# Designing a minibinder for acireductone dioxygenase

The target was acireductone dioxygenase.

Target sequence: MVEAWLYNEEDPSDQREPHRYSPNRPVSMDELDVLGVLRWAIHPSEPDAVARVEQICKDREYKNQDVIIISKEKLPNYEEKLKTFFTEHMHEDEEIRYLLEGSGYFDVRSPGDQWIRIALKAGEMIILPAGMYHRFTLDSTNYLKCQRLFKEDPKWTPLNRSEETDKNSYRTSYVEAFIKTAA

Starting binder: MLSDEDMRLLYRGSRWLAQNRPEEGERLRAALEALGLRIINKQPPDDITEEEFARLRALARRIYAEVAAR

Co-folded model of the target and the binder:
């Protein structure tokens, strides 16, 4: 089960730190559901893990897959690239990540435009809908290995948040479907 | 490092290489693995154009250079 909490924007520490309030302000799975965030728990050691992931791919028409390792050893200019991943953006397609090893954070916007930090670890899958503003970082363990899933002709090019993306049809559709109904 | 266009080319091209140039395909797979990337595609490839093949080989050379620089 993923864990989520309100991101403390007044905390000046490194992006890979938890950024919890004191006391913590947890965000429930029901709150994530309202925002359109889909989640599965499929431990890679489960005998049916591959079949369960394949069924999700069939149901959602994911046609392309890869496995990527994000670590200091693999990523040249590691600290610079961590900042790049942490730039707020959206895609014109959903984003699907299934963690096989390690852990990391996906931050998403609440209906009030506050950051919610979602912690993923091995065995957890997340799907972020098209048009949702988000960002990604490793946590302080500086490592994850994940399977990425994509539709046949995905539009995953990051579109950094701006007045132009606010008018993007995928963004306005997201807001209508999830933000206005969450209020 | 790898743009969205590079990734699309790799998804199409890695399957085509595996079928049509297996030694070259294995070299590319191993180089991508060294960079922490494994392409998992089960669909038979469409044919690729001569232009796409040239771009794929140019991309592969960039990948080989990146691996060698480590």
């Amino acid at each position: 089960m993923v864990e989520a909490w309100l991101y403390n924007e007044e905390d000046p520490s490194d992006q890979r730190e938890p950024h919890r309030y004191s006391p913590n302000r947890p965000v429930s799975m029901d709150e994530l559901d309202v925002l359109g965030v889909l989640r599965w728990a499929i431990h890679p050691s489960e005998p049916d893990a591959v079949a369960r992931v394949e069924q999700i791919c069939k149901d959602r028409e994911y046609k392309n897959q890869d496995v990527i390792i994000i670590s200091k050893e693999k990523l040249p200019n590691y600290e610079e690239k961590l900042k790049t991943f942490f730039t707020e953006h959206m895609h014109e397609d959903e984003e699907i990540r299934y963690l096989l090893e390690g852990s990391g954070y996906f931050d998403v916007r609440s209906p009030g435009d506050q950051w919610i930090r979602i912690a993923l670890k091995a065995g957890e899958m997340i799907i972020l809908p098209a048009g949702m503003y988000h960002r990604f970082t490793l946590d302080s363990t500086n490592y994850l290995k994940c399977q990425r899933l994509f539709k046949e002709d995905p539009k995953w090019t990051p579109l950094n948040r701006s007045e132009e993306t606010d008018k993007n049809s995928y963004r306005t559709s997201y807001v209508e479907a999830f933000i206005k109904t969450a209020a | 490092m790898l743009s969205d266009e590079d990734m699309r080319l790799l998804y199409r091209g890695s399957r085509w290489l595996a079928q049509n140039r297996p030694e070259e395909g294995e070299r590319l797979r191993a180089a991508l693995e060294a960079l922490g990337l494994r392409i998992i595609n089960k669909q038979p490839p469409d044919d690729i154009t001569e232009e796409e093949f040239a771009r794929l080989r140019a991309l592969a050379r960039r990948i080989y250079a990146e691996v060698a620089a480590r």

All structures and binding outcomes here come from computational prediction, not from measurement.

## The first helix and the strand region

The first variant combined Y11R and N41L. Y11, in the binder's first helix, packed against target N64, D66, F150 and W156 and hydrogen-bonded to D66, while loop residue N41 only grazed target K63 through Q65. The variant ranked far below the starting design, its parent, and had no reliable pose. Losing an aromatic ring beside the target's own rings may have mattered, although the replacements were not separated.

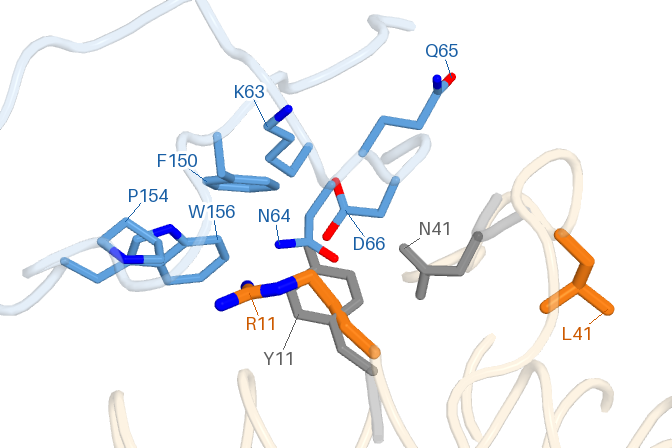
Y11R and N41L near target N64, D66, F150 and W156, with old side chains gray, new ones orange and target residues blue. Only one of the repeated predictions is pictured each time, with dashes for its possible hydrogen bonds; the text goes by what most predictions agree on, which may be fewer bonds.

Next came L35M and G36R. L35, in the second helix, lay at the edge of contact with target K74, and the backbone of G36 hydrogen-bonded to that of target I69. Predicted affinity fell sharply, and no convincing complex emerged. Glycine permits backbone angles that arginine resists, so G36R may have distorted the turn into the binder's strand.

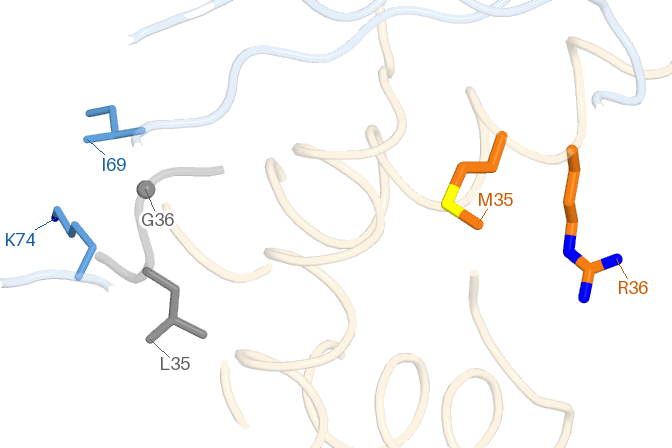
G36R and L35M overlaid on the parent's pose, near target I69 and K74.

I40T changed a loop residue just past that strand. The isoleucine paired its backbone with target Q65 and packed against Q65 and V67. This replacement was predicted to stabilize the complex greatly, and the variant became the parent. T40 kept the backbone pairing and added hydrogen bonds to the side chain and backbone of Q65, while binder N41 also gained a bond to that backbone. Threonine is branched like isoleucine but carries a hydroxyl, which apparently suited this polar site.

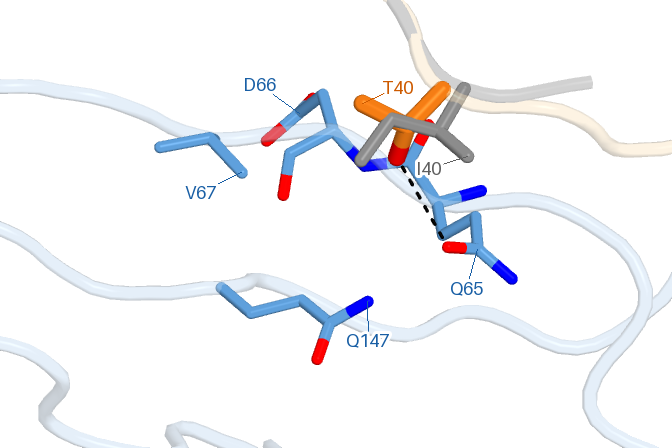
I40T beside target Q65, D66, V67 and Q147.

In the first helix, D4 packed against and hydrogen-bonded to target W156 and T157. Replacing it through D4L gave a much lower ranking. Leucine still touched W156 but made none of the hydrogen bonds, suggesting that hydrophobic contact could not substitute for a carboxylate here.

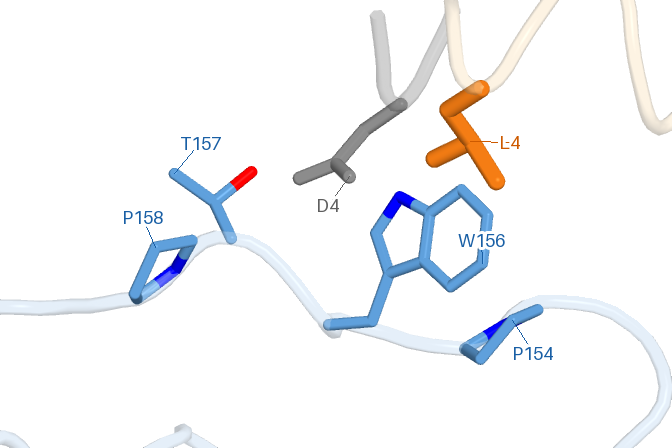
D4L beside target P154, W156, T157 and P158.

L37E and R38K altered the binder's strand. L37 rested against target D66; R38 paired its backbone with target V67 and placed its positive charge near target K145. The pair was predicted to destabilize the complex severely, leaving the binding pose uncertain. Glutamate would have faced the like-charged D66, a plausible cause, and lysine would have done nothing to relieve repulsion from K145.

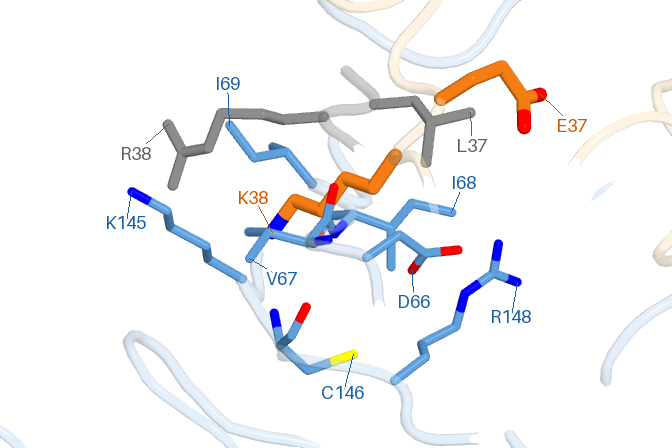
L37E and R38K overlaid on the parent's pose, near target D66, V67 and K145.

Another variant joined R8W to L37I. R8, in the first helix, hydrogen-bonded to the backbone of target P154, and L37 lay against target D66. It ranked far lower, with no dependable pose. Tryptophan may have been too bulky to reproduce arginine's bond, or isoleucine's branching may have disturbed the strand's packing.

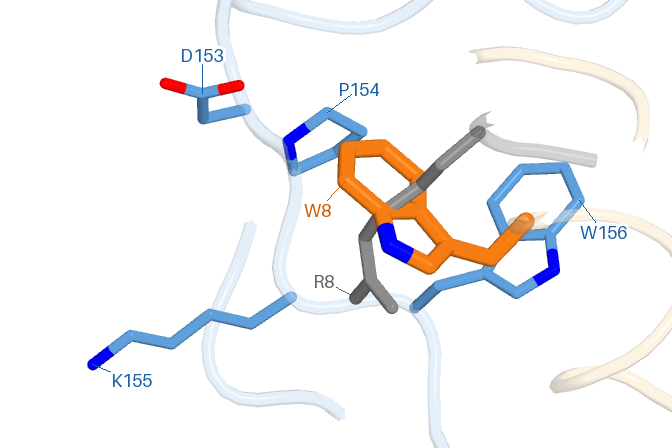
R8W near target D153, P154, K155 and W156.

D4L was then paired with I39L, changing both the aspartate bonded to target W156 and T157 and a strand residue that merely brushed target Q65 and D66. Predicted affinity dropped steeply, and the binder could not be placed with confidence. D4L alone had already been costly, so little could be concluded about I39L.

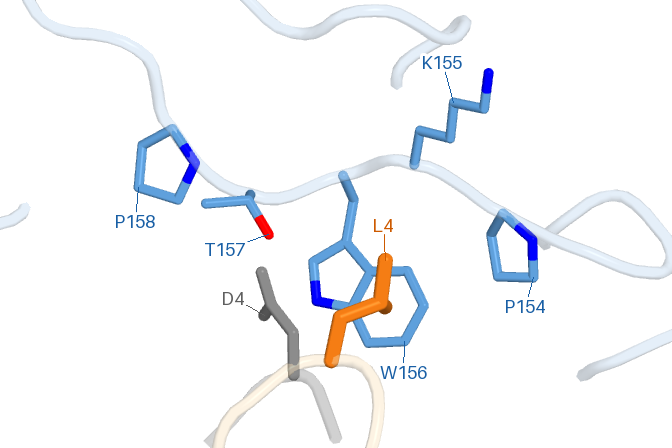
D4L overlaid on the parent's pose, near target P154, W156 and T157.

## The aromatic patch and the binder's loops

D4E and Y11W enlarged two side chains of the first helix. D4 bonded to target W156 and T157, while Y11 packed against target N64, D66 and F150 and hydrogen-bonded to D66. The variant ranked higher and became the parent. E4 hydrogen-bonded to the backbones of W156 and T157 and the side chain of T157, and its packing extended to target K155. W11 retained the D66 bond and packed against target N64, F150, P154 and W156. Both replacements preserved the original chemistry while reaching farther, and either could have supplied the gain.

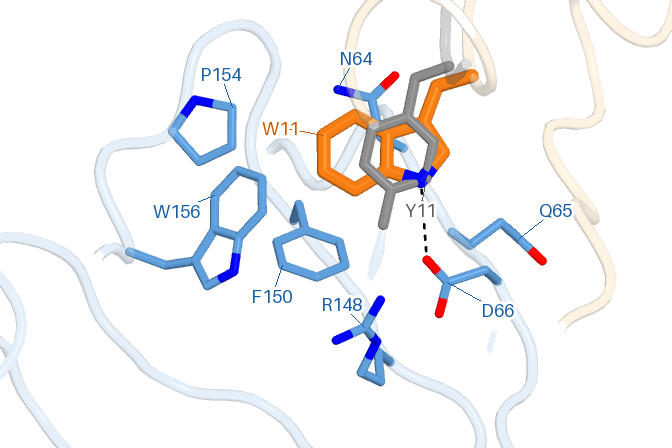
Y11W among target N64, D66, F150, P154 and W156.

E4D, made together with R70F, restored the shorter acid. E4 had engaged target K155 through T157, and the binder's terminal R70 had bonded to the backbone of target K74 and touched P76. Predicted affinity fell. D4 kept the hydrogen bonds but no longer reached K155; F70 kept the P76 contact but could not donate a side-chain hydrogen bond. Either loss might explain the decline.

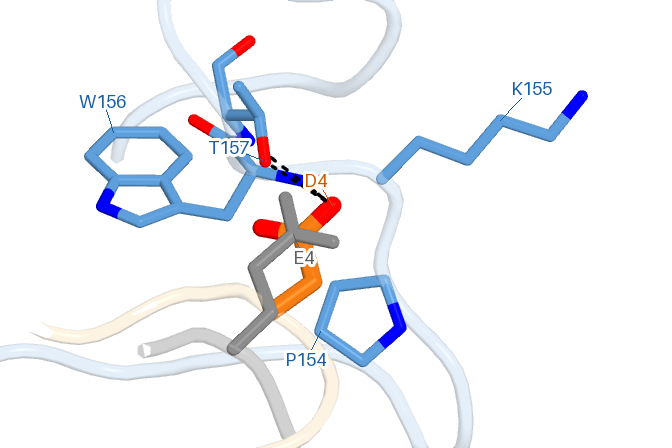
E4D beside target K155, W156 and T157.

T40I and R70Q replaced the threonine bonded to target Q65 and the arginine contacting target K74 and P76. Together they were predicted to destabilize the complex markedly. I40 kept the backbone pairing and packed more widely, against target Q65, D66, V67 and Q147, but lacked the hydroxyl's bonds. Q70 scarcely reached the target. Binder Q43 gained contact with target K63, whereas W11 lost its bond to target D66 and N41 lost its hold on target N64. Given the earlier effect of I40T, the missing hydroxyl probably contributed.

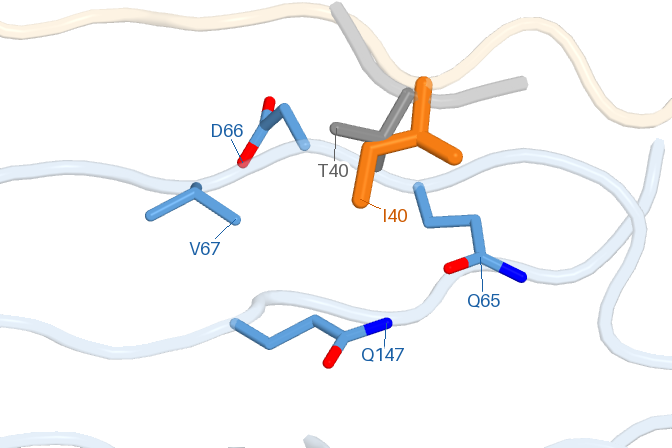
T40I beside target Q65, D66, V67 and Q147.

R8E reversed the charge of a binder residue that formed a salt bridge with target D153 and a hydrogen bond to the backbone of P154. The ranking fell far below the parent's, and no credible pose was found. Glutamate could make neither interaction and would likely repel D153. This fitted the earlier R8W variant, which had also removed the positive charge.

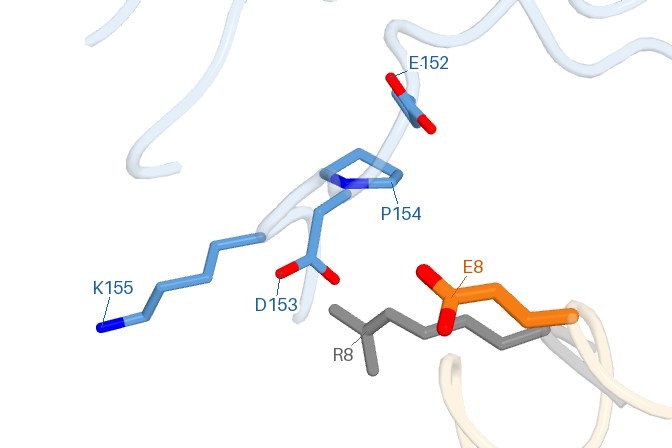
R8E overlaid on the parent's pose, near target E152, D153, P154 and K155.

M7F was combined with T40I. M7, in the first helix, leaned on target W156, and T40 hydrogen-bonded to target Q65. Predicted affinity was much lower. F7 still touched W156 and I40 still paired with the Q65 backbone, but the hydroxyl's bonds vanished and the binder shifted. Binder E4, L37 and N41 lost their packing against target T157, D66 and N64, respectively. T40I was again a likely cause, leaving the effect of phenylalanine unresolved.

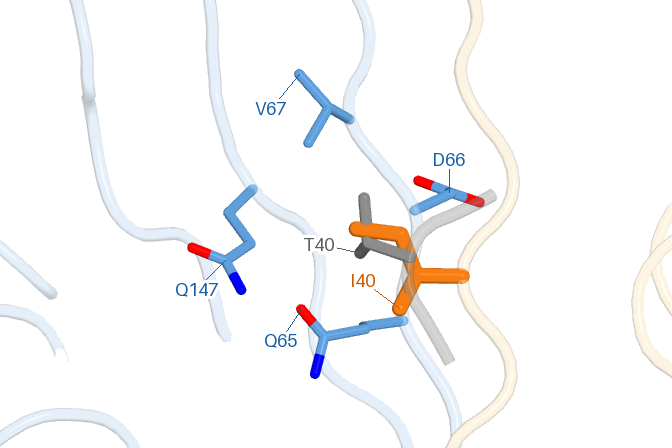
T40I near target Q65, D66, V67 and Q147.

## The strand's surroundings and the first helix

L35M returned alongside R38E. L35 made only marginal contact with target K74, while R38 paired with the backbone of target V67 and sat near the like-charged K145. The variant ranked higher and was carried forward as the parent. M35 remained peripheral, and E38 preserved the backbone pairing without the charge conflict, although no salt bridge appeared. Relief of repulsion was the likeliest explanation, but R38E was not tested alone. The tolerance of M35 here also cast suspicion on G36R in the earlier pairing.

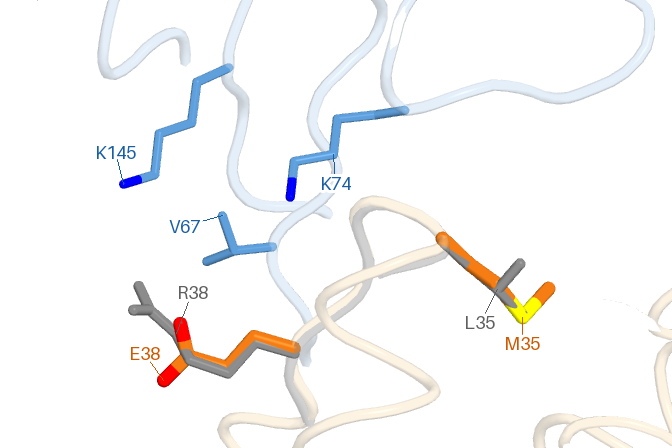
R38E and L35M near target V67, K74 and K145.

W11V and M35N followed. W11 covered target N64, F150, P154 and W156 and bonded to D66, whereas M35 only skimmed target K74. A large loss of affinity was predicted, with no trustworthy pose. Valine could neither span the patch nor donate a side-chain hydrogen bond, making W11V the likelier cause, though asparagine might also have unsettled the second helix.

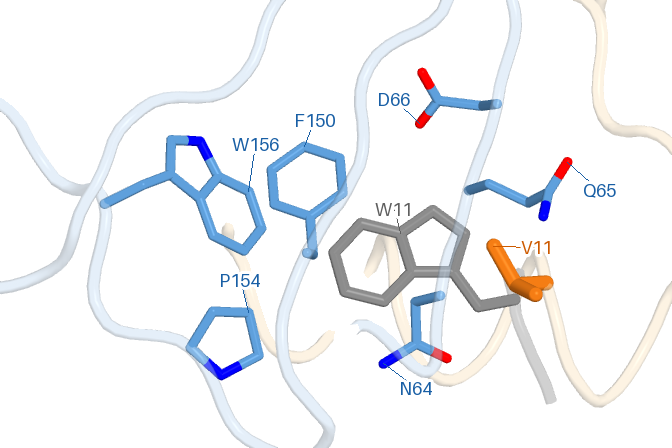
W11V overlaid on the parent's pose, near target N64, D66, F150, P154 and W156.

N41L and K42M made the loop after the strand more hydrophobic. N41 hydrogen-bonded to target N64 and the backbone of Q65, and K42 formed a salt bridge with target E54. The variant ranked far lower. L41 hardly met N64, M42 traded the salt bridge for packing against target C57 and Q65, and the neighboring T40 lost its hydrogen bonds to Q65. The loop's polar interactions seemed to depend on one another.

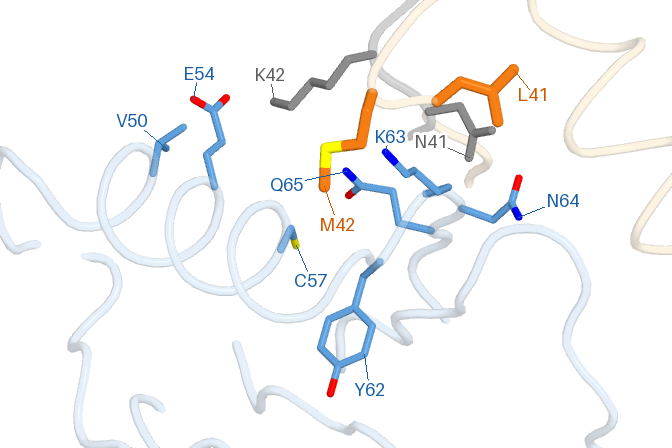
K42M and N41L near target E54, C57, N64 and Q65.

E4Y put an aromatic ring in place of the glutamate that packed against target K155 through T157 and hydrogen-bonded to W156 and T157. It was predicted to destabilize the complex. Tyrosine packed against target W156, T157 and P158 but made no hydrogen bonds to them. As with leucine, packing apparently failed to make up for the acid.

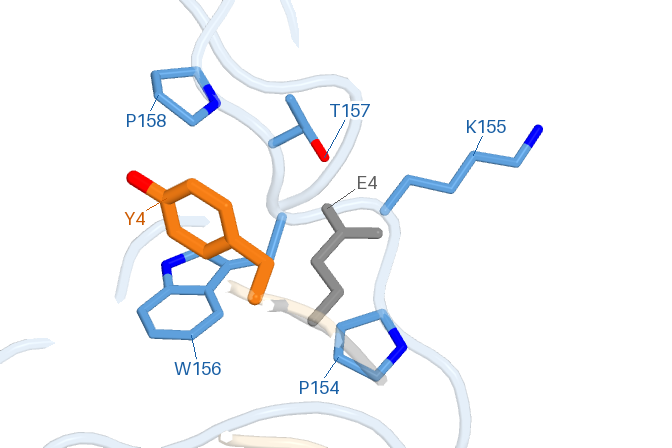
E4Y beside target K155, W156, T157 and P158.

## What the target favors

The best design carried D4E, Y11W, L35M, R38E and I40T. It ranked far above the starting design and had a confidently predicted interface.

Final binder: MLSEEDMRLLWRGSRWLAQNRPEEGERLRAALEAMGLEITNKQPPDDITEEEFARLRALARRIYAEVAAR

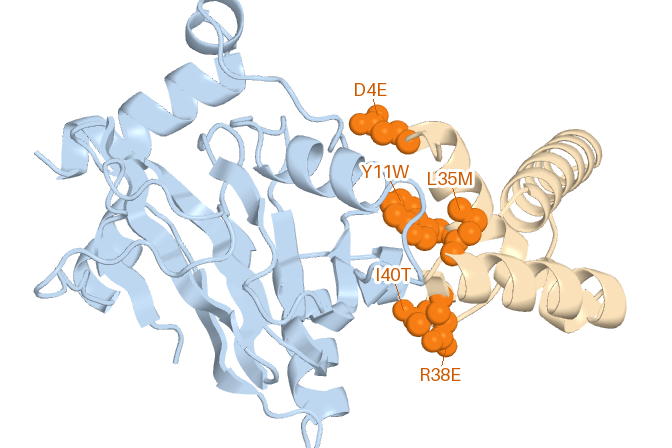
The final complex, with the target pale blue, the binder pale orange and side chains that differ from the start shown as orange spheres.

The predictions favor a binder that holds two regions of the target. Its first helix meets the target loop from D153 to T157 with an acid at position 4, methionine at 7 against W156, and arginine at 8 facing D153. A large aromatic residue at 11, able to donate a hydrogen bond, links target F150 and W156 with D66.

Along target Q65 through I69, the predictions favor backbone pairing, with glycine at binder position 36, leucine at 37 and probably an acid at 38 near target K145. The following loop does best when polar: threonine at 40 for target Q65, the most clearly isolated gain, asparagine at 41 for N64, and lysine at 42 for E54.

The changes to avoid are like charges facing target D153 and probably D66 or K145, loss of the aromatic ring at binder position 11, and hydrophobic replacements at 4 or 40 through 42, where packing did not compensate for lost polar bonds in the models.